Designing a nanobody against a RidA family protein

The target was a RidA family protein from unclassified Actinomycetota.

Target sequence: MDRRSIRSILAPPPPAAASPGISAGPFVFVSAQLPVDRHGELVGATAAEQAAGALDNLAHQLRSAGLSLDDVVSLEIHLVDQADTAAVDSVLESRFTRPYPAVTLSGVPWVPGAARLQVAAVAQRY

Starting nanobody, numbered sequentially along the chain: DVQLVESGGGLVQPGGSLRLSCAASESVFKYTMVAWYRQGPGEQRELVAVILSSGSTNYADSVKGRFTISRDNAKNMVYLLMSNLRPEDTAVYYCNRDDLRPWGQGTQVTVSS

In silico complex, binder last:
């Protein structure tokens, strides 16, 4: 199996035991992206701002693999506060084009760094 | 779909300045990442500058200190201020959000003595 790590210098460095993403065959698996800048500081106060920041990091990782948000086929969102769902959905609508990726949104007790959410994705090369 | 239109290119002497504009057909810049790219003759399109959804900016090493990207959400505009232009900055410049397709037609910048 031909697996390759991906990483953008525009995104924060990964935890010790994780790749920012893994390219395997036609697929690129991107680890959960937090709404932080490249220094690890939280960006944005609202769920909408944080969703945009996490998607910025997702886009950075995808660019390092020659891909974009257009290539995402599956998006997984971990959200701390259910009340933020509508705000997050609005940001997704503004950042993705049709056809939209398959989306799973799940409630979680916490996200690292006191973030309101994180996003993980699978993208496909064509 | 939202269209982005580049403008402000032209012919300029080395050391000169230009301000490129990127206009959107809808109010789309607030929560998005917007970037300027350029493509010289026979070259691949390359990233020049990016402004993140947070407002933070990043630049290619070749343009740091000379180019400034900015965003005006009220006007639906993103700008690239180019200073101290060099012949190697000659290219078609494109703006794009989130690297999404399709790309605009771009605006030509020619730096020539």
């Amino acid at each position: 199996m031909d697996r390759r790590s991906i990483r953008s210098i525009l995104a924060p460095p990964p935890p010790a035991a994780a790749s920012p993403g893994i390219s395997a065959g036609p697929f690129v698996f991107v680890s959960a992206q937090l709404p932080v800048d490249r220094h690890g500081e939280l960006v944005g106060a609202t769920a909408a701002e944080q969703a945009a920041g996490a998607l910025d990091n997702l886009a950075h990782q995808l660019r390092s693999a020659g891909l974009s948000l257009d290539d995402v086929v599956s998006l997984e969102i971990h959200l701390v506060d259910q009340a933020d769902t509508a705000a997050v959905d609005s940001v997704l609508e503004s950042r993705f084009t049709r056809p939209y990726p398959a989306v799973t949104l799940s409630g979680v007790p916490w996200v690292p760094g006191a973030a309101r959410l994180q996003v993980a994705a699978v993208a496909q090369r064509y | 779909d939202v269209q982005l239109v580049e403008s402000g290119g032209g012919l300029v002497q080395p050391g000169g300045s230009l301000r490129l504009s990127c206009a959107a057909s809808e109010s789309v810049f607030k929560y998005t990442m917007v970037a300027w790219y350029r493509q010289g003759p026979g070259e691949q399109r390359e990233l020049v500058a990016v402004i993140l959804s947070s407002g933070s900016t990043n630049y290619a090493d070749s343009v740091k200190g000379r180019f400034t990207i900015s965003r005006d959400n009220a006007k639906n505009m993103v700008y690239l201020l180019m200073s101290n232009l060099r012949p190697e900055d000659t290219a078609v410049y494109y703006c794009n959000r989130d690297d999404l397709r399709p790309w605009g037609q771009g605006t030509q910048v020619t730096v020539s003595s």

The structures were computed, so every effect on binding is a prediction rather than a measurement.

The first step was L100V, in the nanobody's CDR3 loop, where leucine lay against the target's L69 and D70. The substitution left predicted binding about where it was, and the starting design remained the current lead. Valine kept the contact with D70 and lost L69, suggesting that the latter contributed little.

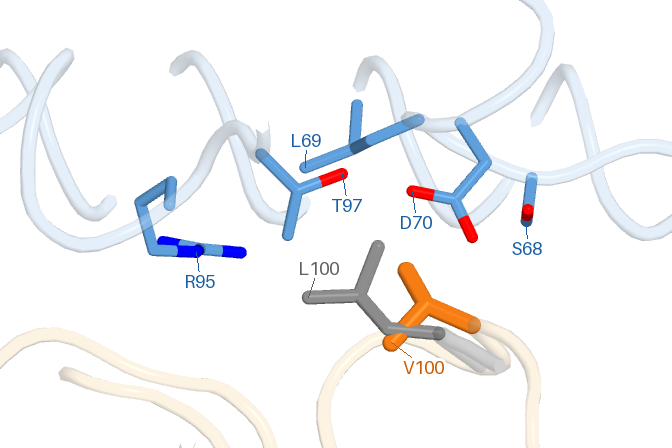
L100V near the target's L69 and D70, with the old side chain in gray, the new one in orange and target residues in blue. These views use one predicted model apiece and draw its polar contacts as dashes; the text goes by what most predictions agree on, which may be fewer bonds.

L100T put a small polar side chain in place of the same leucine. This nanobody was expected to bind about as tightly as the current lead and was set aside. Like valine, threonine touched only D70, and its hydroxyl found no hydrogen bond partner on the target.

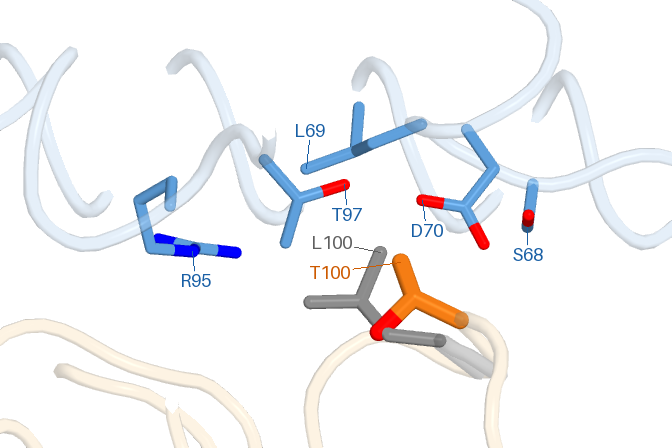
L100T beside the target's L69, D70 and R95.

Next, L100H swapped that leucine for a polar ring. The modelled nanobody bound far more strongly and became the current lead. Histidine rested against the target's D70 and T97 and hydrogen bonded to both D70 and the backbone of R95. It probably had the reach and polar atoms to link these groups, a combination that leucine, valine and threonine lacked.

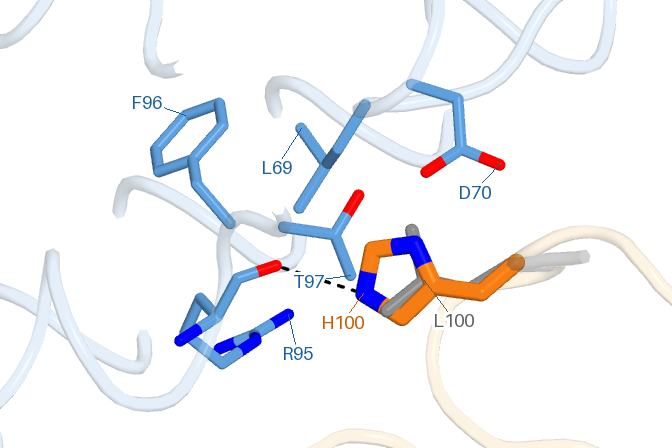
L100H with the target's D70, R95 and T97.

S53R/N58H altered CDR2 of the new lead. The nanobody's S53 had sat against the target's A52 and hydrogen bonded to D56 through both backbone and side chain, while its N58 had touched L10 and hydrogen bonded to R38. Predicted affinity was severely compromised, and the pair was dropped. No reliable bound structure emerged. Arginine may have been too large for the serine's place, but either substitution could have been responsible.

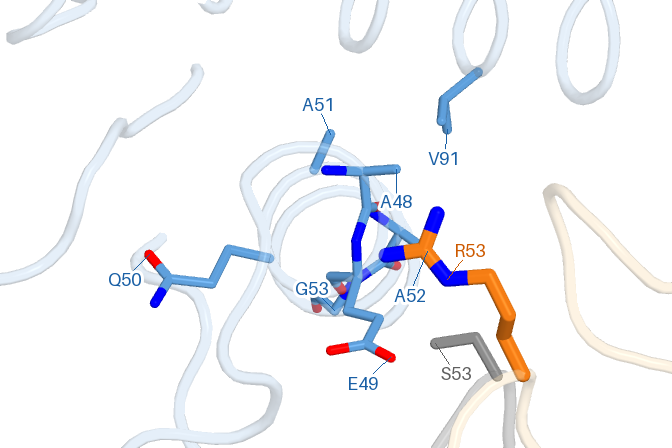
S53R, with the variant laid onto the earlier design's pose, near the target's E49, A52 and G53.

In CDR1, T32S removed a methyl group from a threonine that leaned on the target's R95. It made little difference to computed binding, so the lead stood. Serine only grazed R95, and the nanobody's D99 picked up a backbone hydrogen bond to the target's S68. The methyl group seemed dispensable.

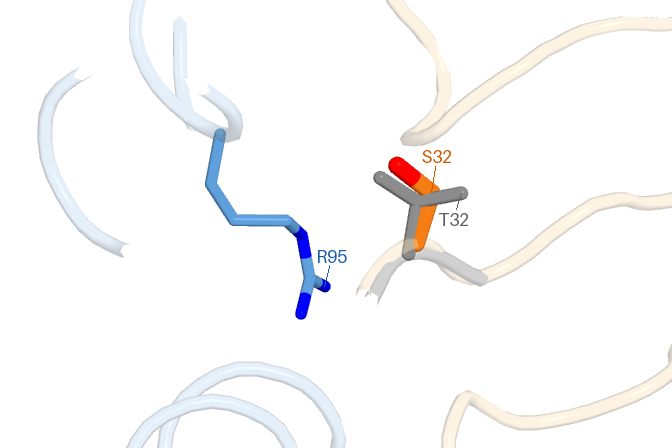
T32S next to the target's R95.

Y31N replaced the neighboring tyrosine, which lay across the target's A48, E49, A52 and V91 and made a backbone hydrogen bond to R95. The variant was expected to bind less tightly and was not kept. Asparagine preserved the backbone bond but lost the rest, and new contacts from the nanobody's M33, L52 and D99 did not compensate. This largely nonpolar patch of helix probably needed the cover of a broad ring.

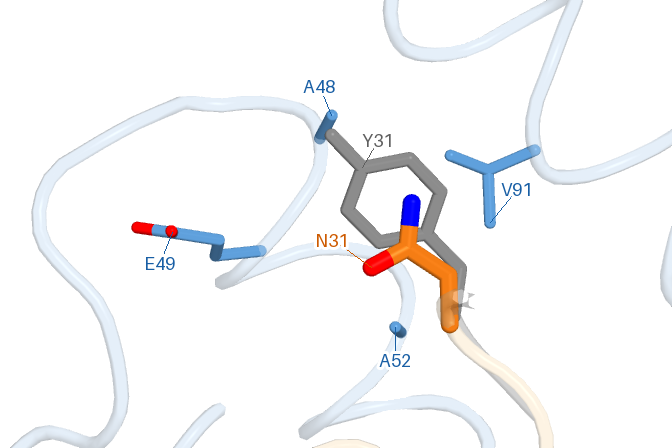
Y31N facing the target's A48, E49, A52 and V91.

S53P changed only the serine that had bonded to the target's D56. The nanobody was predicted to bind far more weakly, and the lead stayed. The complex could not be modelled with confidence. Proline has neither a hydroxyl nor a backbone NH, so it would be unable to reproduce serine's hydrogen bonding.

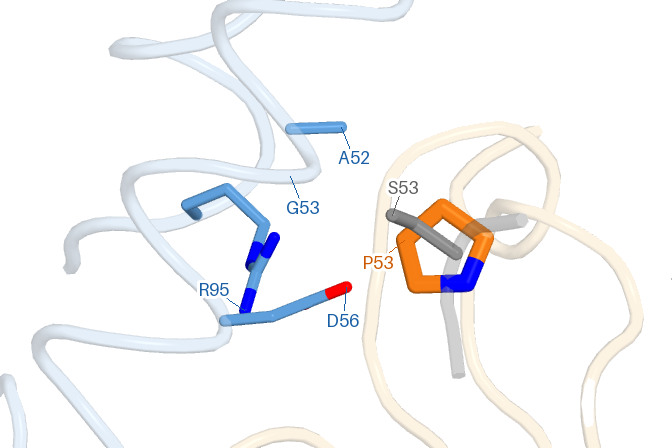
S53P near the target's A52, G53 and D56.

S53Y gave the same position, beside the target's A52 and D56, a hydroxyl on a large ring. Computed affinity fell steeply, and this variant too was discarded without a dependable bound structure. Together with the proline result, that suggested a need for a small side chain able to hydrogen bond close to the backbone.

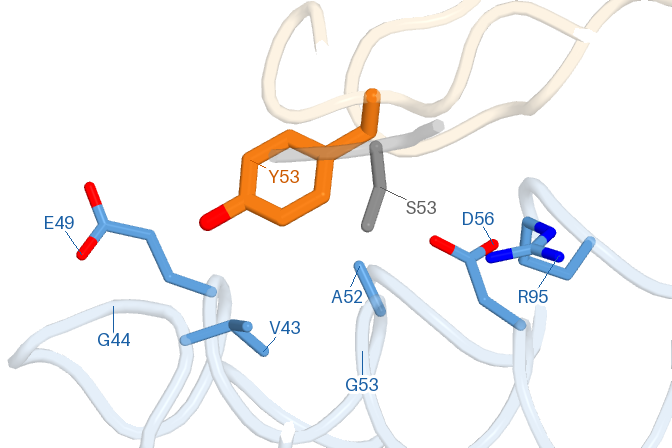
S53Y among the target's A52, G53 and D56.

T32D/N58D introduced aspartates near two target arginines: the nanobody's T32 had touched R95, and its N58 had touched L10 and bonded to R38. The pair weakened predicted binding and was left behind. Yet D32 kept the R95 contact and hydrogen bonded to the target's S94, while D58 stayed on L10 and formed a salt bridge with R38. These contacts did not explain the decline. Extra negative charge facing a fairly acidic site may have been costly, though neither substitution was tried alone.

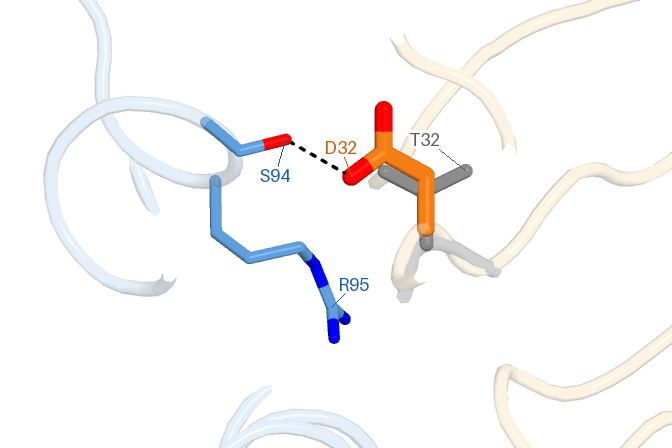
T32D alongside the target's S94 and R95.

Back in CDR3, R97H replaced an arginine that hydrogen bonded to the backbone of the target's S94. The nanobody was expected to bind much less tightly, so arginine stayed. No trustworthy complex was obtained. Histidine may have been too short to reach S94, or the arginine may also have helped shape its own loop.

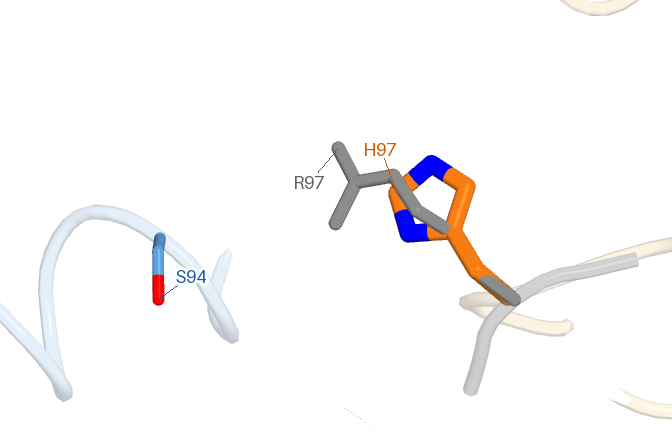
R97H, with the variant laid onto the earlier design's pose, near the target's S94.

D99P/R101I removed two charges from that loop. The nanobody's D99 had formed a salt bridge with the target's R63, and its R101 had made one with D71, plus a backbone hydrogen bond to D70. Modelled binding was far weaker, and the lead was unchanged. The variant could not be placed reliably on the target. Losing both salt bridges was a plausible cause, as was proline's constraint on the loop, but the effects could not be separated.

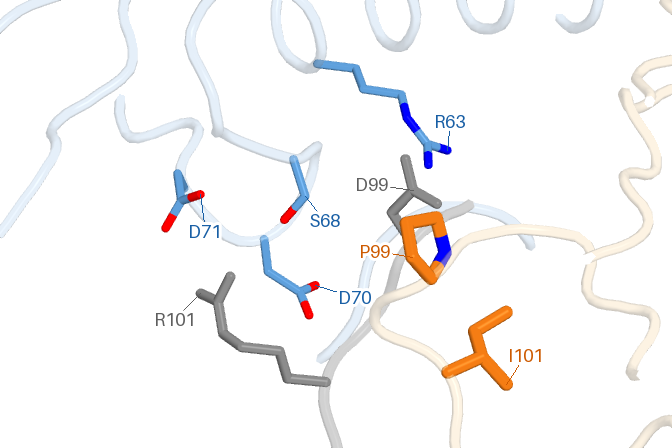
D99P/R101I near the target's R63, D70 and D71.

Y31K/S53N changed both the tyrosine covering the target's A48, E49, A52 and V91 and the serine bonded to D56. Predicted affinity dropped sharply, and neither substitution was carried forward. Again there was no convincing bound structure. The result fit the earlier sensitivity of both positions without showing which mattered more here.

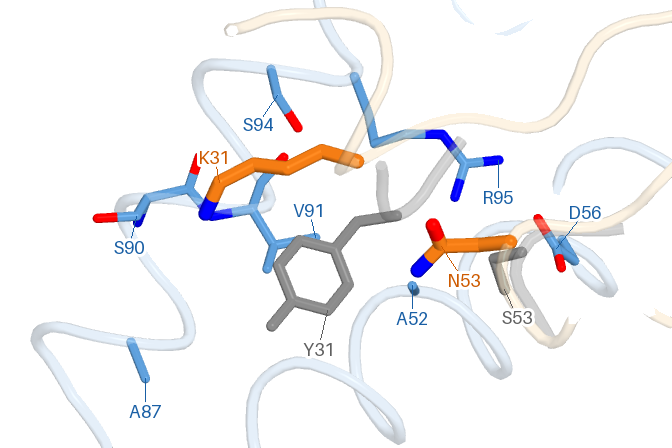
Y31K/S53N, with the variant laid onto the earlier design's pose, near the target's A52, D56, V91 and R95.

D99Y put an aromatic ring in place of the aspartate paired with the target's R63. It weakened computed binding and was not adopted. Tyrosine lay against the target's A59, H60 and R63 and hydrogen bonded to H60, but the salt bridge was gone, and the nanobody's H100 lost touch with the target's T97. The charge pair and the fit of the neighboring histidine were probably worth more than the added surface.

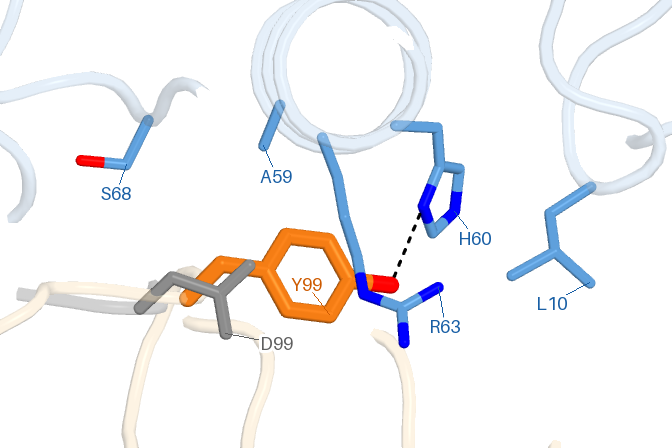
D99Y with the target's A59, H60 and R63.

S54N changed a CDR2 serine that only brushed the target's V43 and D56. This nanobody was expected to bind about as tightly as the current lead, which was retained. Asparagine made the same faint contacts, apparently adding too little reach to matter.

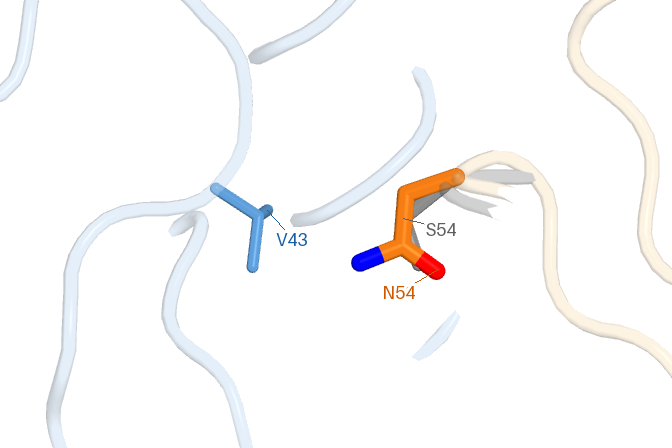
S54N near the target's V43.

S54Y placed a much larger side chain at that loosely engaged position. The modelled nanobody bound more strongly and became the current lead, carrying S54Y with L100H. Tyrosine settled against the target's D37 and V43, probably reaching loop surface that serine and asparagine could not cover. The nanobody's M33 also gained contact with the target's D56, and its D98 no longer sat close to that residue's like charge, which may have helped.

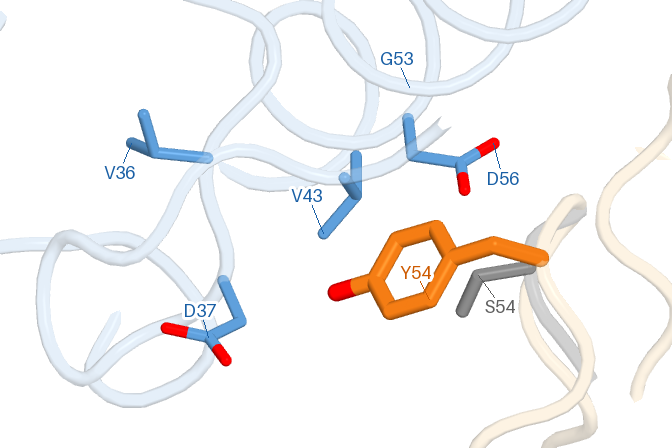
S54Y with the target's V36, D37 and V43.

T32S/L52N was made on that lead, where the nanobody's T32 rested on the target's R95 and its L52 only skimmed D56 and H60. Predicted affinity improved, and both substitutions were kept. N52 hydrogen bonded to the target's H60, while S32 lightly touched S94 and R95. Elsewhere, the nanobody's M33 traded its contact with D56 for A59, its Y37 eased off R63, and its D99 gained the backbone bond to S68. Since T32S had been about neutral earlier, a polar partner for H60 was the likelier source of the gain, although L52N was never tried alone.

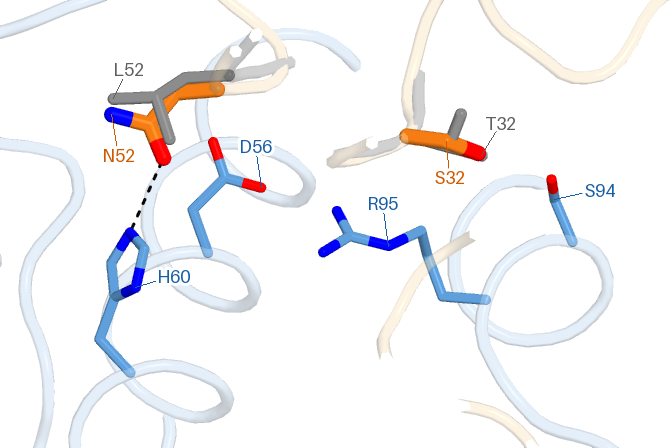
T32S/L52N with the target's D56, H60, S94 and R95.

That design, T32S/L52N/S54Y/L100H, was the best overall. Its interface was modelled with confidence, and it was predicted to bind far better than the starting nanobody.

Final sequence: DVQLVESGGGLVQPGGSLRLSCAASESVFKYSMVAWYRQGPGEQRELVAVINSYGSTNYADSVKGRFTISRDNAKNMVYLLMSNLRPEDTAVYYCNRDDHRPWGQGTQVTVSS

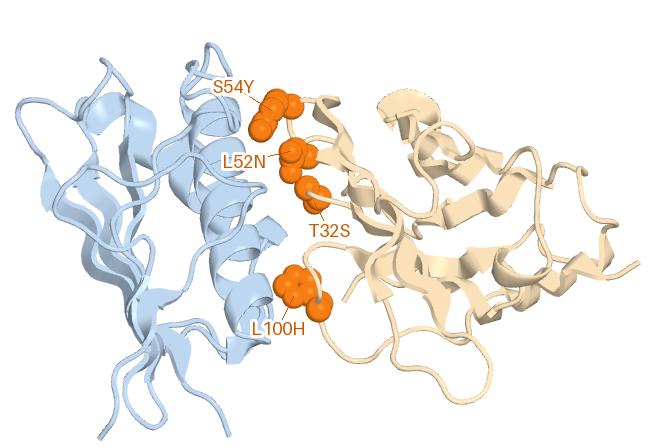
The whole final complex, with the target in pale blue, the nanobody in pale orange and side chains that differ from the start as orange spheres.

For this target, the predictions favored a CDR3 with well-matched polar and charged groups. Histidine at nanobody position 100 gave the largest gain, linking the target's D70 and R95. Around it, the favored designs kept R97 for the target's S94 backbone and D99 for R63. They also retained salt bridges from D98 to the target's R95 and from R101 to D71, though neither was tested in isolation.

In the other loops, the predictions favored a broad ring at nanobody position 31 over the target's A48, A52 and V91, a small serine at 53 for D56, and tyrosine at 54 against D37 and V43. Asparagine at 52 probably suited the target's H60, and either threonine or serine served at 32. They argued against bulk or proline at 53, shrinking 31, replacing R97 with histidine, giving up the charge at 99, and adding aspartates at 32 and 58 together.